User: The target is a bacterial lipoyl-binding domain-containing protein, possibly just one domain of it, and the binder is an antibody Fv.

Target: MHELTVPKMGMDTTEVEILKWIVKVGDNVKKGDPVAEIEFEKATTEIESEVSGVIEEILFKEGDIVDVGSVICRIKND

Starting design: VH: QVQLVQSGAEVRKPGASVKVSCKASGDTFSSNKISWVRQAPGQGLEWMGSILIIYDITAYAQKFQGRVTITADESTSTAYMELSSLRSEDTAIYYCARRKINKPALDSWGKGTLVTVSS VL: DIQMTQSPSTLSASIGDRVTITCRASEGIKNRLAWYQQKPGKAPKLLIYKASTLQSGAPSRFSGSGSGTDFTLTISSLQPDDFATYYCQQNRYNPWTFGGGTKLEIK

Backbone model:
């Protein structure tokens, strides 16, 4: 089971906002597929899957503030 | 729930440094983000910076950049704020305050540490 | 830095009054606003976060509203325990910034 986390974004960014989930539980993803759109310090970007597999669990909802390093979803590897 | 116990009052001369401690109990230490907020006598609140303990990531207000260092020691469940090159304007009560991971608010506060900078 | 402007700076009111305090952000902060109460000699206490969510244990006579740049704290029926200074705080962008405070005094 792969735990996808909020990556370190810069020198002093400690948190992001989940703007939108691109995937839902049960979706198949490939490594590099976007899974969530996030905002930090007025910038918008996407968190991408680090593995190919199936989205098993989504831990936060749109609008949540999530600290860097928090697990945001779990992906069952192929 | 978290309790935050701060070190006692300090007196310093201009140009010196001070290090204030903030011991957390009642919750997993690494699941907290600790902020430091000061209040000069008769004045409002001023955020100085924070530490995301699990990854040791700090953020500082630009006003304090270069003079403030925020650290944490997981073995003692204690966060620290060190302020250097003290001036009389740094006389204030220094609070540590906790944000529960992923909660956008300072929901637990220490009682404050008075730091007095005088000649 | 986002400037937070509170008004009024001082407010006199009587027990039982409905009281409103306003807070304006210099740029949009969505709902990333908290309200704190501070009594003399004490640390601030969280009342409201996310603009309108009441903190566990805070009295239900406190409510918050607003989004974007304009926010309001309301006390529906003022009690003796409510005479304090109130601060708003934005927490959307670093550095987190506080309003200048509103001192609520007995009339």
């Amino acid at each position: 089971m792969h735990e996808l986390t909020v990556p370190k974004m810069g020198m002093d960014t400690t948190e992001v906002e989940i703007l939108k989930w691109i995937v839902k539980v049960g979706d198949n993803v490939k490594k590099g597929d976007p899974v969530a759109e996030i905002e930090f310090e007025k910038a918008t970007t996407e968190i991408e899957s680090e593995v190919s597999g199936v989205i098993e669990e989504i831990l936060f909802k749109e609008g949540d503030i999530v600290d860097v390093g928090s697990v945001i979803c779990r992906i069952k590897n192929d | 729930q978290v309790q935050l116990v701060q070190s006692g009052a300090e007196v310093r001369k201009p140009g010196a440094s001070v290090k204030v401690s903030c011991k957390a109990s009642g919750d997993t230490f690494s699941s907290n983000k600790i902020s430091w907020v000061r209040q000069a006598p008769g004045q409002g609140l001023e955020w100085m910076g924070s530490i995301l303990i699990i990854y040791d990531i700090t953020a500082y207000a630009q006003k304090f950049q270069g003079r403030v260092t925020i650290t944490a020691d997981e073995s003692t469940s204690t966060a620290y704020m060190e302020l250097s090159s003290l001036r009389s304007e740094d006389t204030a009560i220094y609070y540590c305050a906790r944000r529960k991971i992923n909660k956008p608010a300072l929901d637990s506060w220490g009682k404050g540490t008075l730091v007095t900078v005088s000649s | 830095d986002i400037q937070m402007t509170q008004s009024p700076s001082t407010l006199s009111a009587s027990i039982g009054d409905r009281v409103t305090i306003t807070c304006r952000a210099s740029e949009g902060i969505k709902n990333r606003l908290a309200w704190y109460q501070q009594k003399p000699g004490k640390a601030p206490k969280l009342l409201i976060y996310k603009a309108s969510t009441l903190q566990s244990g805070a009295p239900s006579r406190f409510s918050g509203s607003g989004s974007g740049t304009d926010f309001t704290l309301t006390i529906s029926s003022l009690q003796p325990d409510d005479f304090a200074t109130y601060y708003c705080q934005q927490n959307r962008y670093n550095p987190w910034t506080f309003g200048g405070g509103t001192k609520l005094e007995i009339k």

How does this design sit?

Model: All structures and binding outcomes here are computational estimates, and none has been measured. Numbering runs sequentially along each chain.

Heavy CDR-H2 lies against target Lys8, Thr14, Val68 and Gly69, while CDR-H3 reaches Phe60, Val66 and Asp67. Heavy Lys33 and Arg99 and light Lys30, Arg32 and Arg92 form salt bridges across an acidic surface made of target Glu15, Glu17, Glu39 and Asp67. Light CDR-L3 also meets the target loop bearing Glu41 and Lys42.

User: What does heavy p.Tyr55Asp do?

Model: Computed binding stays about the same, so the starting design remains the parent, the best design so far. In CDR-H2, Tyr55 rests on target Val68 and Gly69 and hydrogen-bonds to the Gly69 backbone. Aspartate only grazes them, which suggests the ring's contacts bring little net benefit.

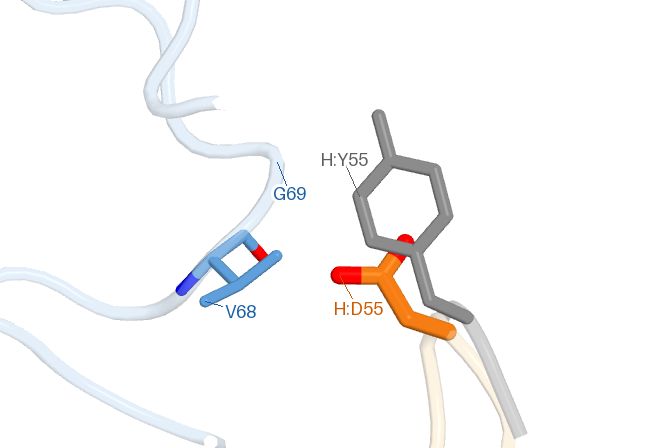
Heavy p.Tyr55Asp beside target Val68 and Gly69, with the old side chain gray, the new one orange and target residues blue. Throughout, dashed lines are the polar contacts of just the one model drawn; a bond that most other predictions lack is treated as absent in the text.

User: And heavy p.Ile57Pro, in the same loop?

Model: It is disfavored by the calculation. Ile57 nestles against target Lys8, Thr14 and Val68, whereas the proline mutant cannot be placed reliably. Proline offers less reach and constrains the backbone, and either could unsettle the loop.

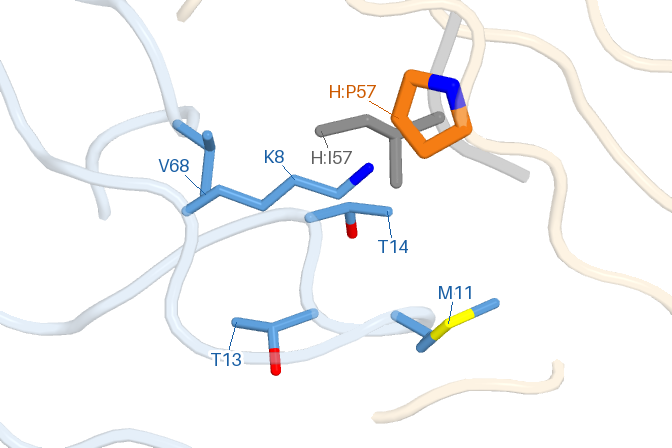
Heavy p.Ile57Pro with target Lys8, Met11, Thr13, Thr14 and Val68.

User: What about heavy p.Tyr55Gln?

Model: This mutant is predicted to bind more tightly and becomes the parent. Glutamine keeps the contact with target Val68 but gives up those with Gly69. It may suit this spot by reaching further than aspartate without tyrosine's bulk, though the contacts alone don't explain the gain.

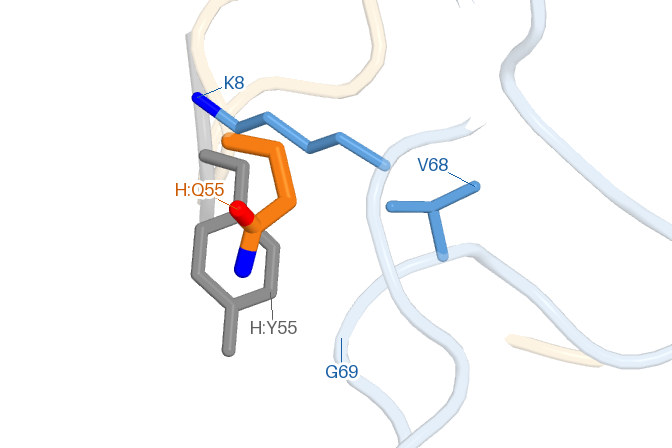
Heavy p.Tyr55Gln near target Lys8, Val68 and Gly69.

User: How does heavy p.Ala105Arg fare?

Model: The modelled interaction gets stronger, and the mutation is carried forward. Neither residue at this CDR-H3 position holds a steady contact with the target, but heavy Lys33 gains a salt bridge to target Asp67. The benefit is probably indirect, perhaps through loop shape or attraction to the acidic surface.

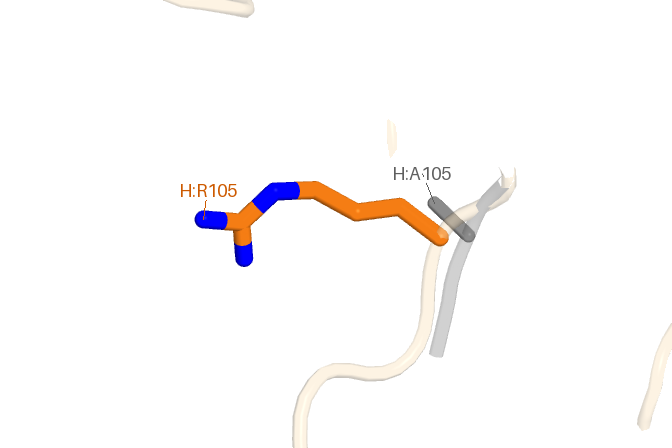
Heavy p.Ala105Arg, with no target residue near enough to draw.

User: What happens with light p.Tyr93Phe?

Model: Computed binding is essentially unchanged, and the parent keeps tyrosine. Phenylalanine in CDR-L3 loses the hydrogen bond and packing with target Glu39 but still lies against Glu41 and Lys42. The hydroxyl therefore seems dispensable while the ring remains.

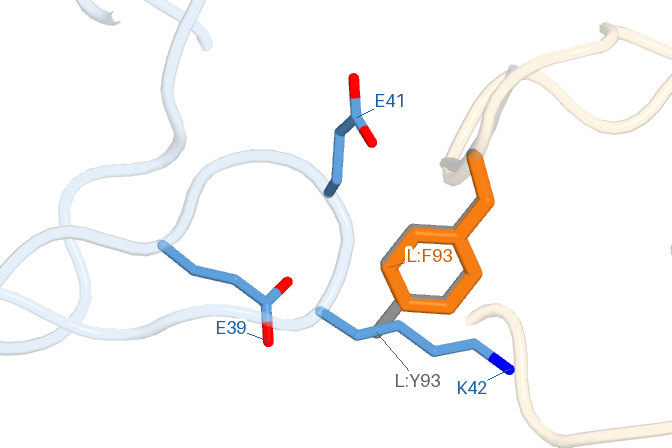
Light p.Tyr93Phe with target Glu39, Glu41 and Lys42.

User: And heavy p.Leu52Ala?

Model: Computed binding goes down, so leucine stays. From CDR-H2 it spans target Thr14 and Asp67, while alanine reaches only Thr14. Heavy Asn102 picks up packing on Asp67, but heavy Lys33, heavy Ile57 and light Tyr93 lose theirs on target Thr14, Val68 and Glu39, respectively. Leucine's bulk likely helps seat the surrounding interface.

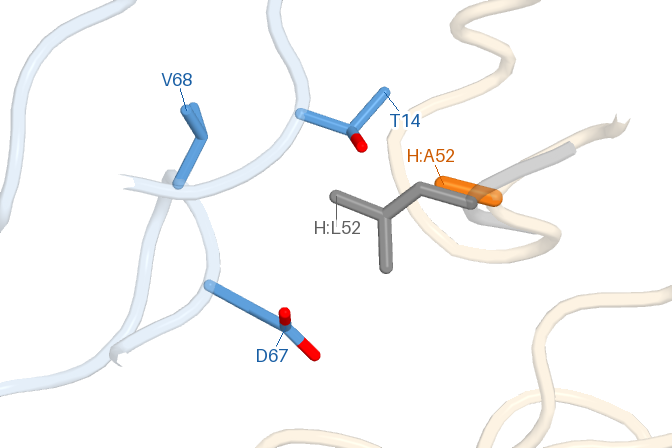
Heavy p.Leu52Ala facing target Thr14, Asp67 and Val68.

User: What does the calculation make of light p.Arg32Ala?

Model: It disfavors the mutation, which is dropped. In the parent, this CDR-L1 arginine lies against target Ile65, and alanine makes no lasting contact. Shortening it removes both a packing surface and a positive charge near target glutamates, so either loss could matter.

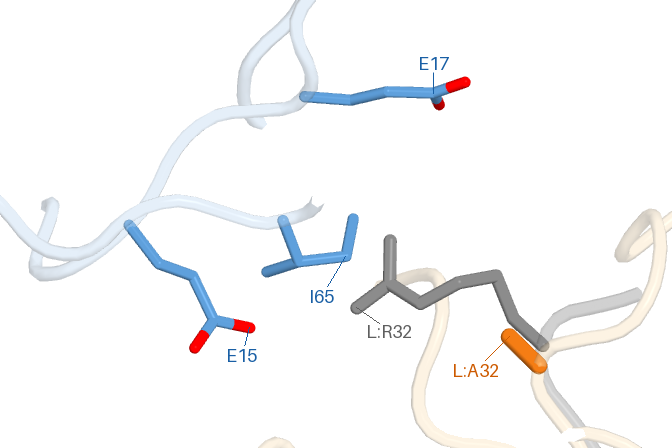
Light p.Arg32Ala near target Glu15, Glu17 and Ile65.

User: How about heavy p.Asn102Gln?

Model: The mutant is predicted to bind far more weakly and is set aside. Asn102 in CDR-H3 packs against target Phe60 and Val66. Its backbone hydrogen-bonds to target Asp67, and its side chain to the Asp67 backbone and Ser70. Glutamine yields no trustworthy pose; its extra methylene plausibly puts the amide out of register.

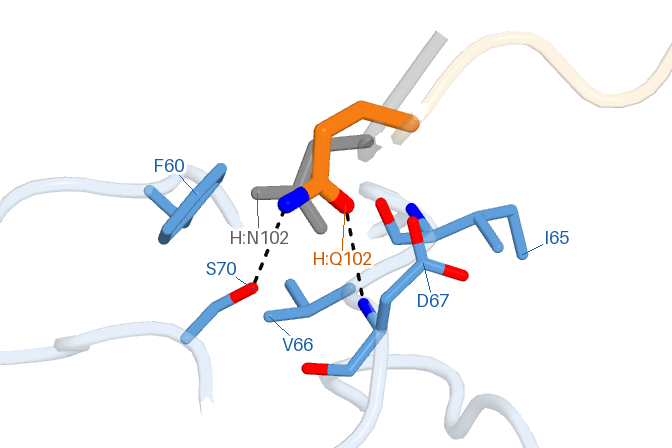
Heavy p.Asn102Gln with target Phe60, Ile65, Val66, Asp67 and Ser70.

User: And heavy p.Asn102Leu?

Model: The modelled interaction gets much weaker, so asparagine stays. Leucine preserves the packing on target Phe60 and Val66 and the bond from its own backbone, but cannot hydrogen-bond to the Asp67 backbone or Ser70. Heavy Lys33 also loses its salt bridge to Asp67. Together, the two mutants suggest this site needs an amide at just the right distance.

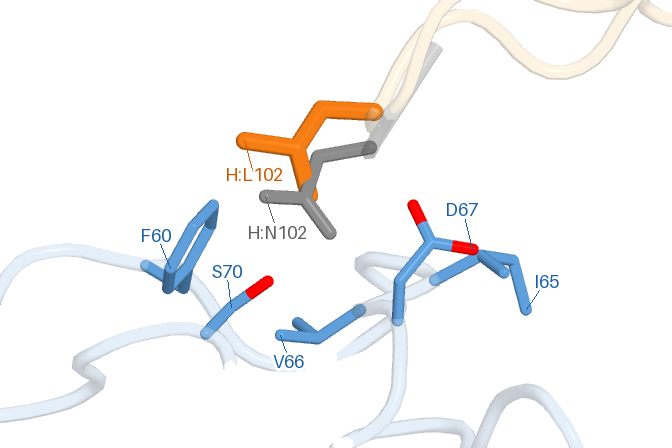
Heavy p.Asn102Leu with target Phe60, Ile65, Val66, Asp67 and Ser70.

User: What about its neighbor, with heavy p.Ile101Lys?

Model: Computed binding goes up, making this the new parent. Isoleucine packs against target Asp67, whereas lysine merely brushes Asp67 and Ser70. Heavy Asn102 gains packing on Asp67, and heavy Lys33 loses its salt bridge there. A positive side chain may suit these acidic surroundings better than a hydrophobic one, although lysine forms no steady salt bridge.

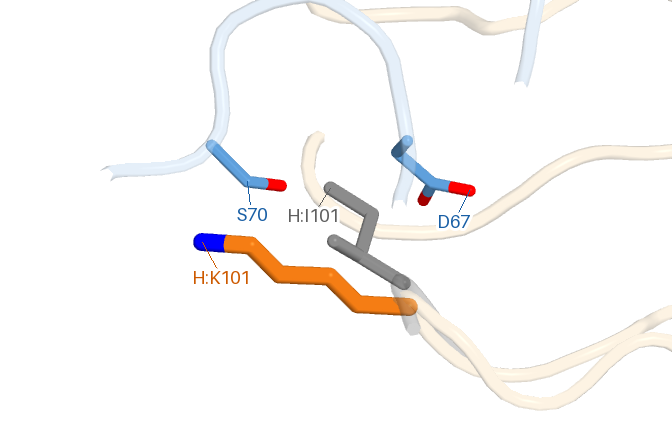
Heavy p.Ile101Lys beside target Asp67 and Ser70.

User: What does light p.Asn91Asp do?

Model: It is favored by the calculation and joins the parent. Both residues at this CDR-L3 position hardly touch target Glu15, and the only new contact is heavy Gln55 against target Lys8. That leaves the gain unexplained, and shows that the predictions do not simply reward positive charge.

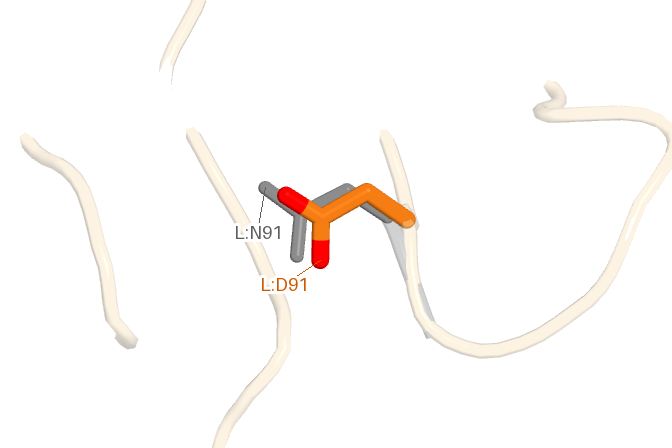
Light p.Asn91Asp, with no target residue within drawing range.

User: How does heavy p.Ile57His turn out?

Model: Computed binding goes down sharply, and isoleucine is retained. Ile57 now packs against target Lys8, Asp12, Thr14 and Val68. Histidine instead contacts Met11 and Thr14 and hydrogen-bonds to the Gly10 and Thr13 backbones. The pose shifts, pulling heavy Gln55 off target Lys8 and Val68 and costing heavy Lys33 its packing on Thr14. As with proline, isoleucine's fit appears hard to replace.

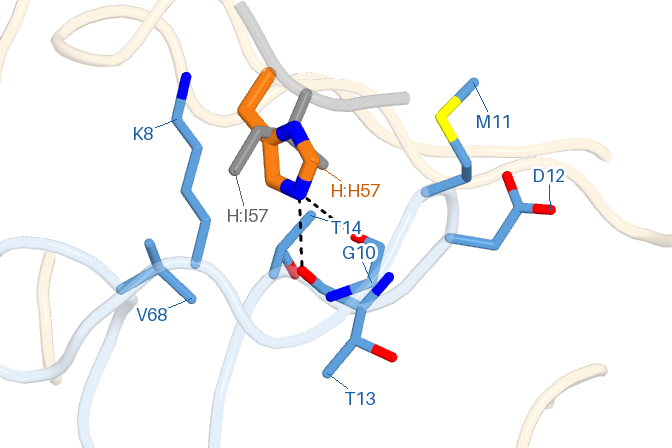
Heavy p.Ile57His among target Lys8, Gly10, Met11, Asp12, Thr13, Thr14 and Val68.

User: And the reversion, heavy p.Gln55Tyr?

Model: It is predicted to bind more weakly, so glutamine remains. Tyrosine keeps the contacts with target Lys8 and Val68 and adds Gly69. However, heavy Lys33 and Ile57 lose packing on target Thr14 and Val68, respectively, and heavy Arg99 loses its salt bridge to Asp67. The ring seems to gain contact at other residues' expense.

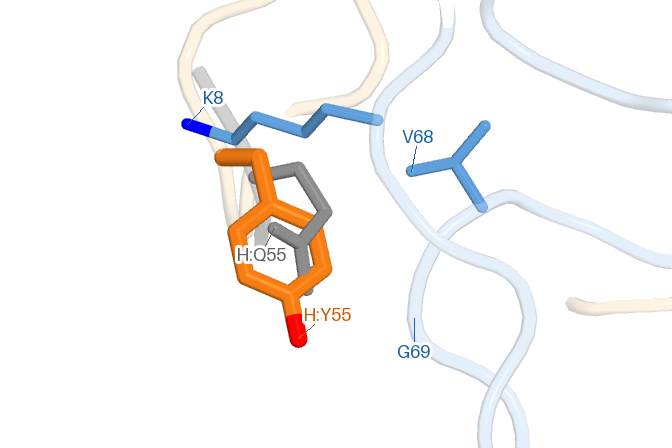
Heavy p.Gln55Tyr against target Lys8, Val68 and Gly69.

User: What about light p.Tyr93Lys?

Model: The calculation strongly disfavors it, and the parent stands. Tyrosine hydrogen-bonds to target Glu39 and rests on Glu41 and Lys42, while the lysine mutant has no dependable pose. Since phenylalanine is tolerated, losing the ring is the likelier cause, possibly compounded by repulsion from target Lys42.

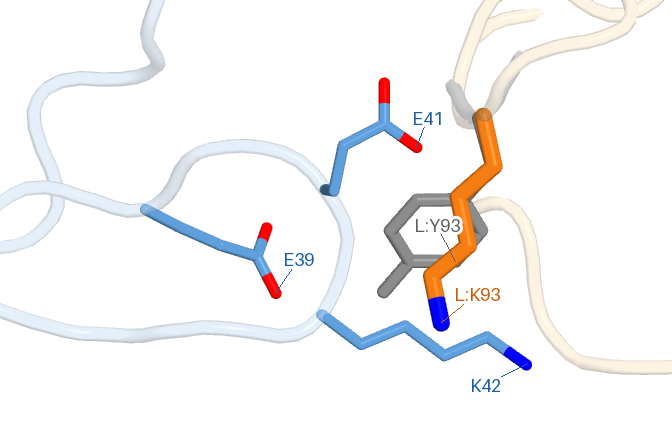
Light p.Tyr93Lys overlaid on the parent's pose, with target Glu39, Glu41 and Lys42.

User: And light p.Arg92Gln?

Model: The modelled interaction becomes far weaker, so arginine is kept. This CDR-L3 residue forms a salt bridge with target Glu39, which the shorter, neutral glutamine cannot reproduce. The mutant's placement is uncertain, but the charge pair probably helps anchor the loop.

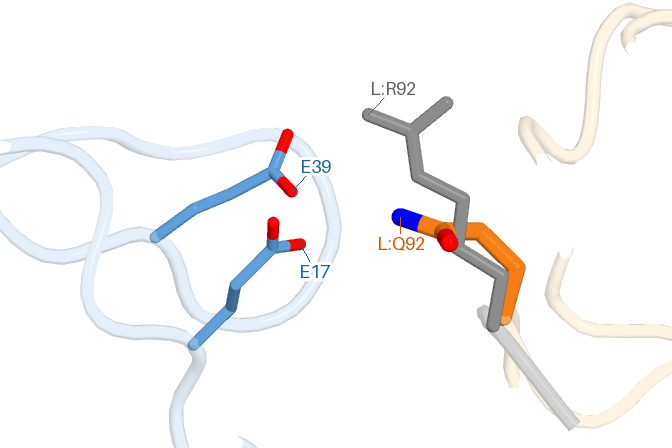
Light p.Arg92Gln overlaid on the parent's pose, with target Glu17 and Glu39.

User: What happens with light p.Leu33Val?

Model: Computed binding holds roughly level, and the parent is unchanged. Neither side chain at this CDR-L1 position steadily contacts the target, consistent with a conservative swap having little effect.

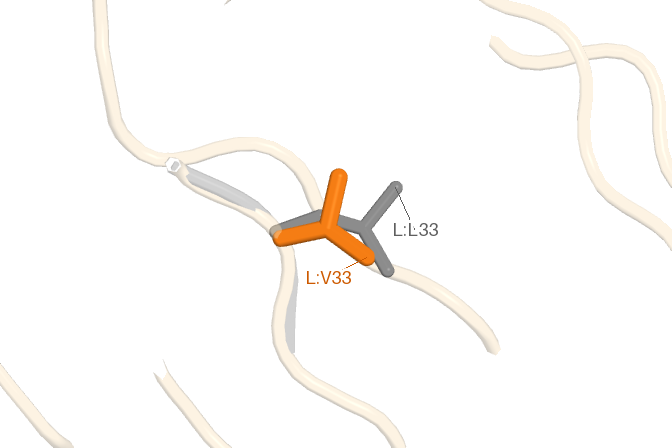
Light p.Leu33Val, with no target residue close enough to show.

User: And heavy p.Thr58His?

Model: The calculation shows no clear preference, so threonine stays. Both residues only skim target Met11 and Asp12 from CDR-H2, and the larger ring apparently finds nothing more to engage.

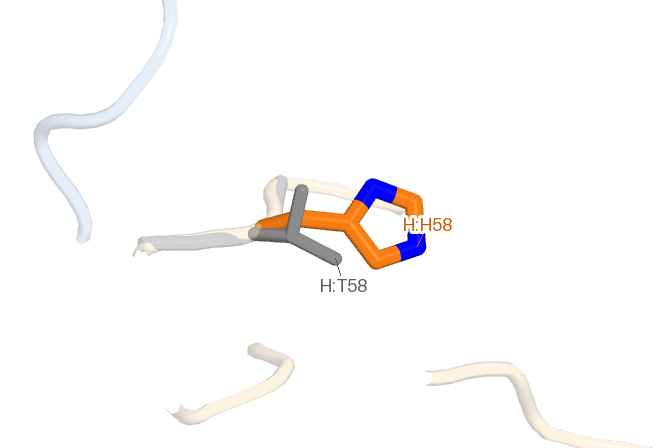
Heavy p.Thr58His, with no target residue near enough to appear.

User: Which design comes out best overall?

Model: The one combining heavy p.Tyr55Gln, p.Ile101Lys and p.Ala105Arg with light p.Asn91Asp. It is predicted to bind far more tightly than the starting design, with a confidently modelled interface.

Final design: VH: QVQLVQSGAEVRKPGASVKVSCKASGDTFSSNKISWVRQAPGQGLEWMGSILIIQDITAYAQKFQGRVTITADESTSTAYMELSSLRSEDTAIYYCARRKKNKPRLDSWGKGTLVTVSS VL: DIQMTQSPSTLSASIGDRVTITCRASEGIKNRLAWYQQKPGKAPKLLIYKASTLQSGAPSRFSGSGSGTDFTLTISSLQPDDFATYYCQQDRYNPWTFGGGTKLEIK

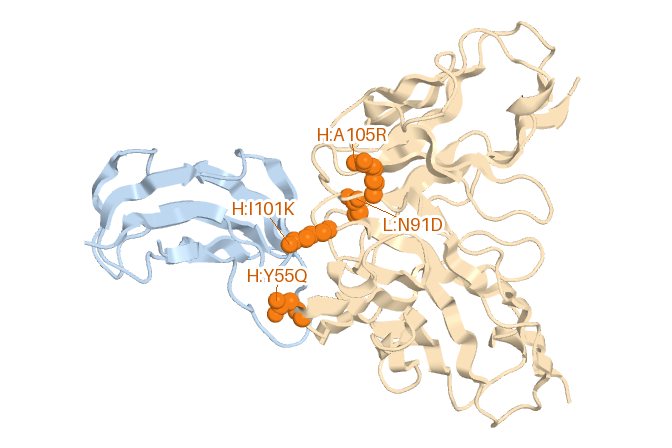
The final complex, with the target pale blue, the binder pale orange and side chains that differ from the start as orange spheres.

User: So what does this target want from a binder?

Model: The predictions favor asparagine at heavy 102, hydrogen-bonding to target Asp67 and Ser70, and the aliphatic bulk of heavy Leu52 and Ile57 around target Thr14. In the light chain, they favor Arg92 opposite target Glu39, an aromatic ring at 93 against Glu41 and Lys42, and Arg32 over Ile65. Heavy Lys33 and Arg99 and light Glu27 and Lys30 supply further salt bridges, though no mutant tests them.

Around that core, the calculation prefers glutamine at heavy 55, positive side chains at heavy 101 and 105, and aspartate at light 91, for less certain reasons. It argues against lengthening heavy Asn102 or removing its amide, putting proline or histidine at heavy 57, trimming heavy Leu52 or light Arg32 to alanine, neutralizing light Arg92, or replacing the ring at light 93 with lysine.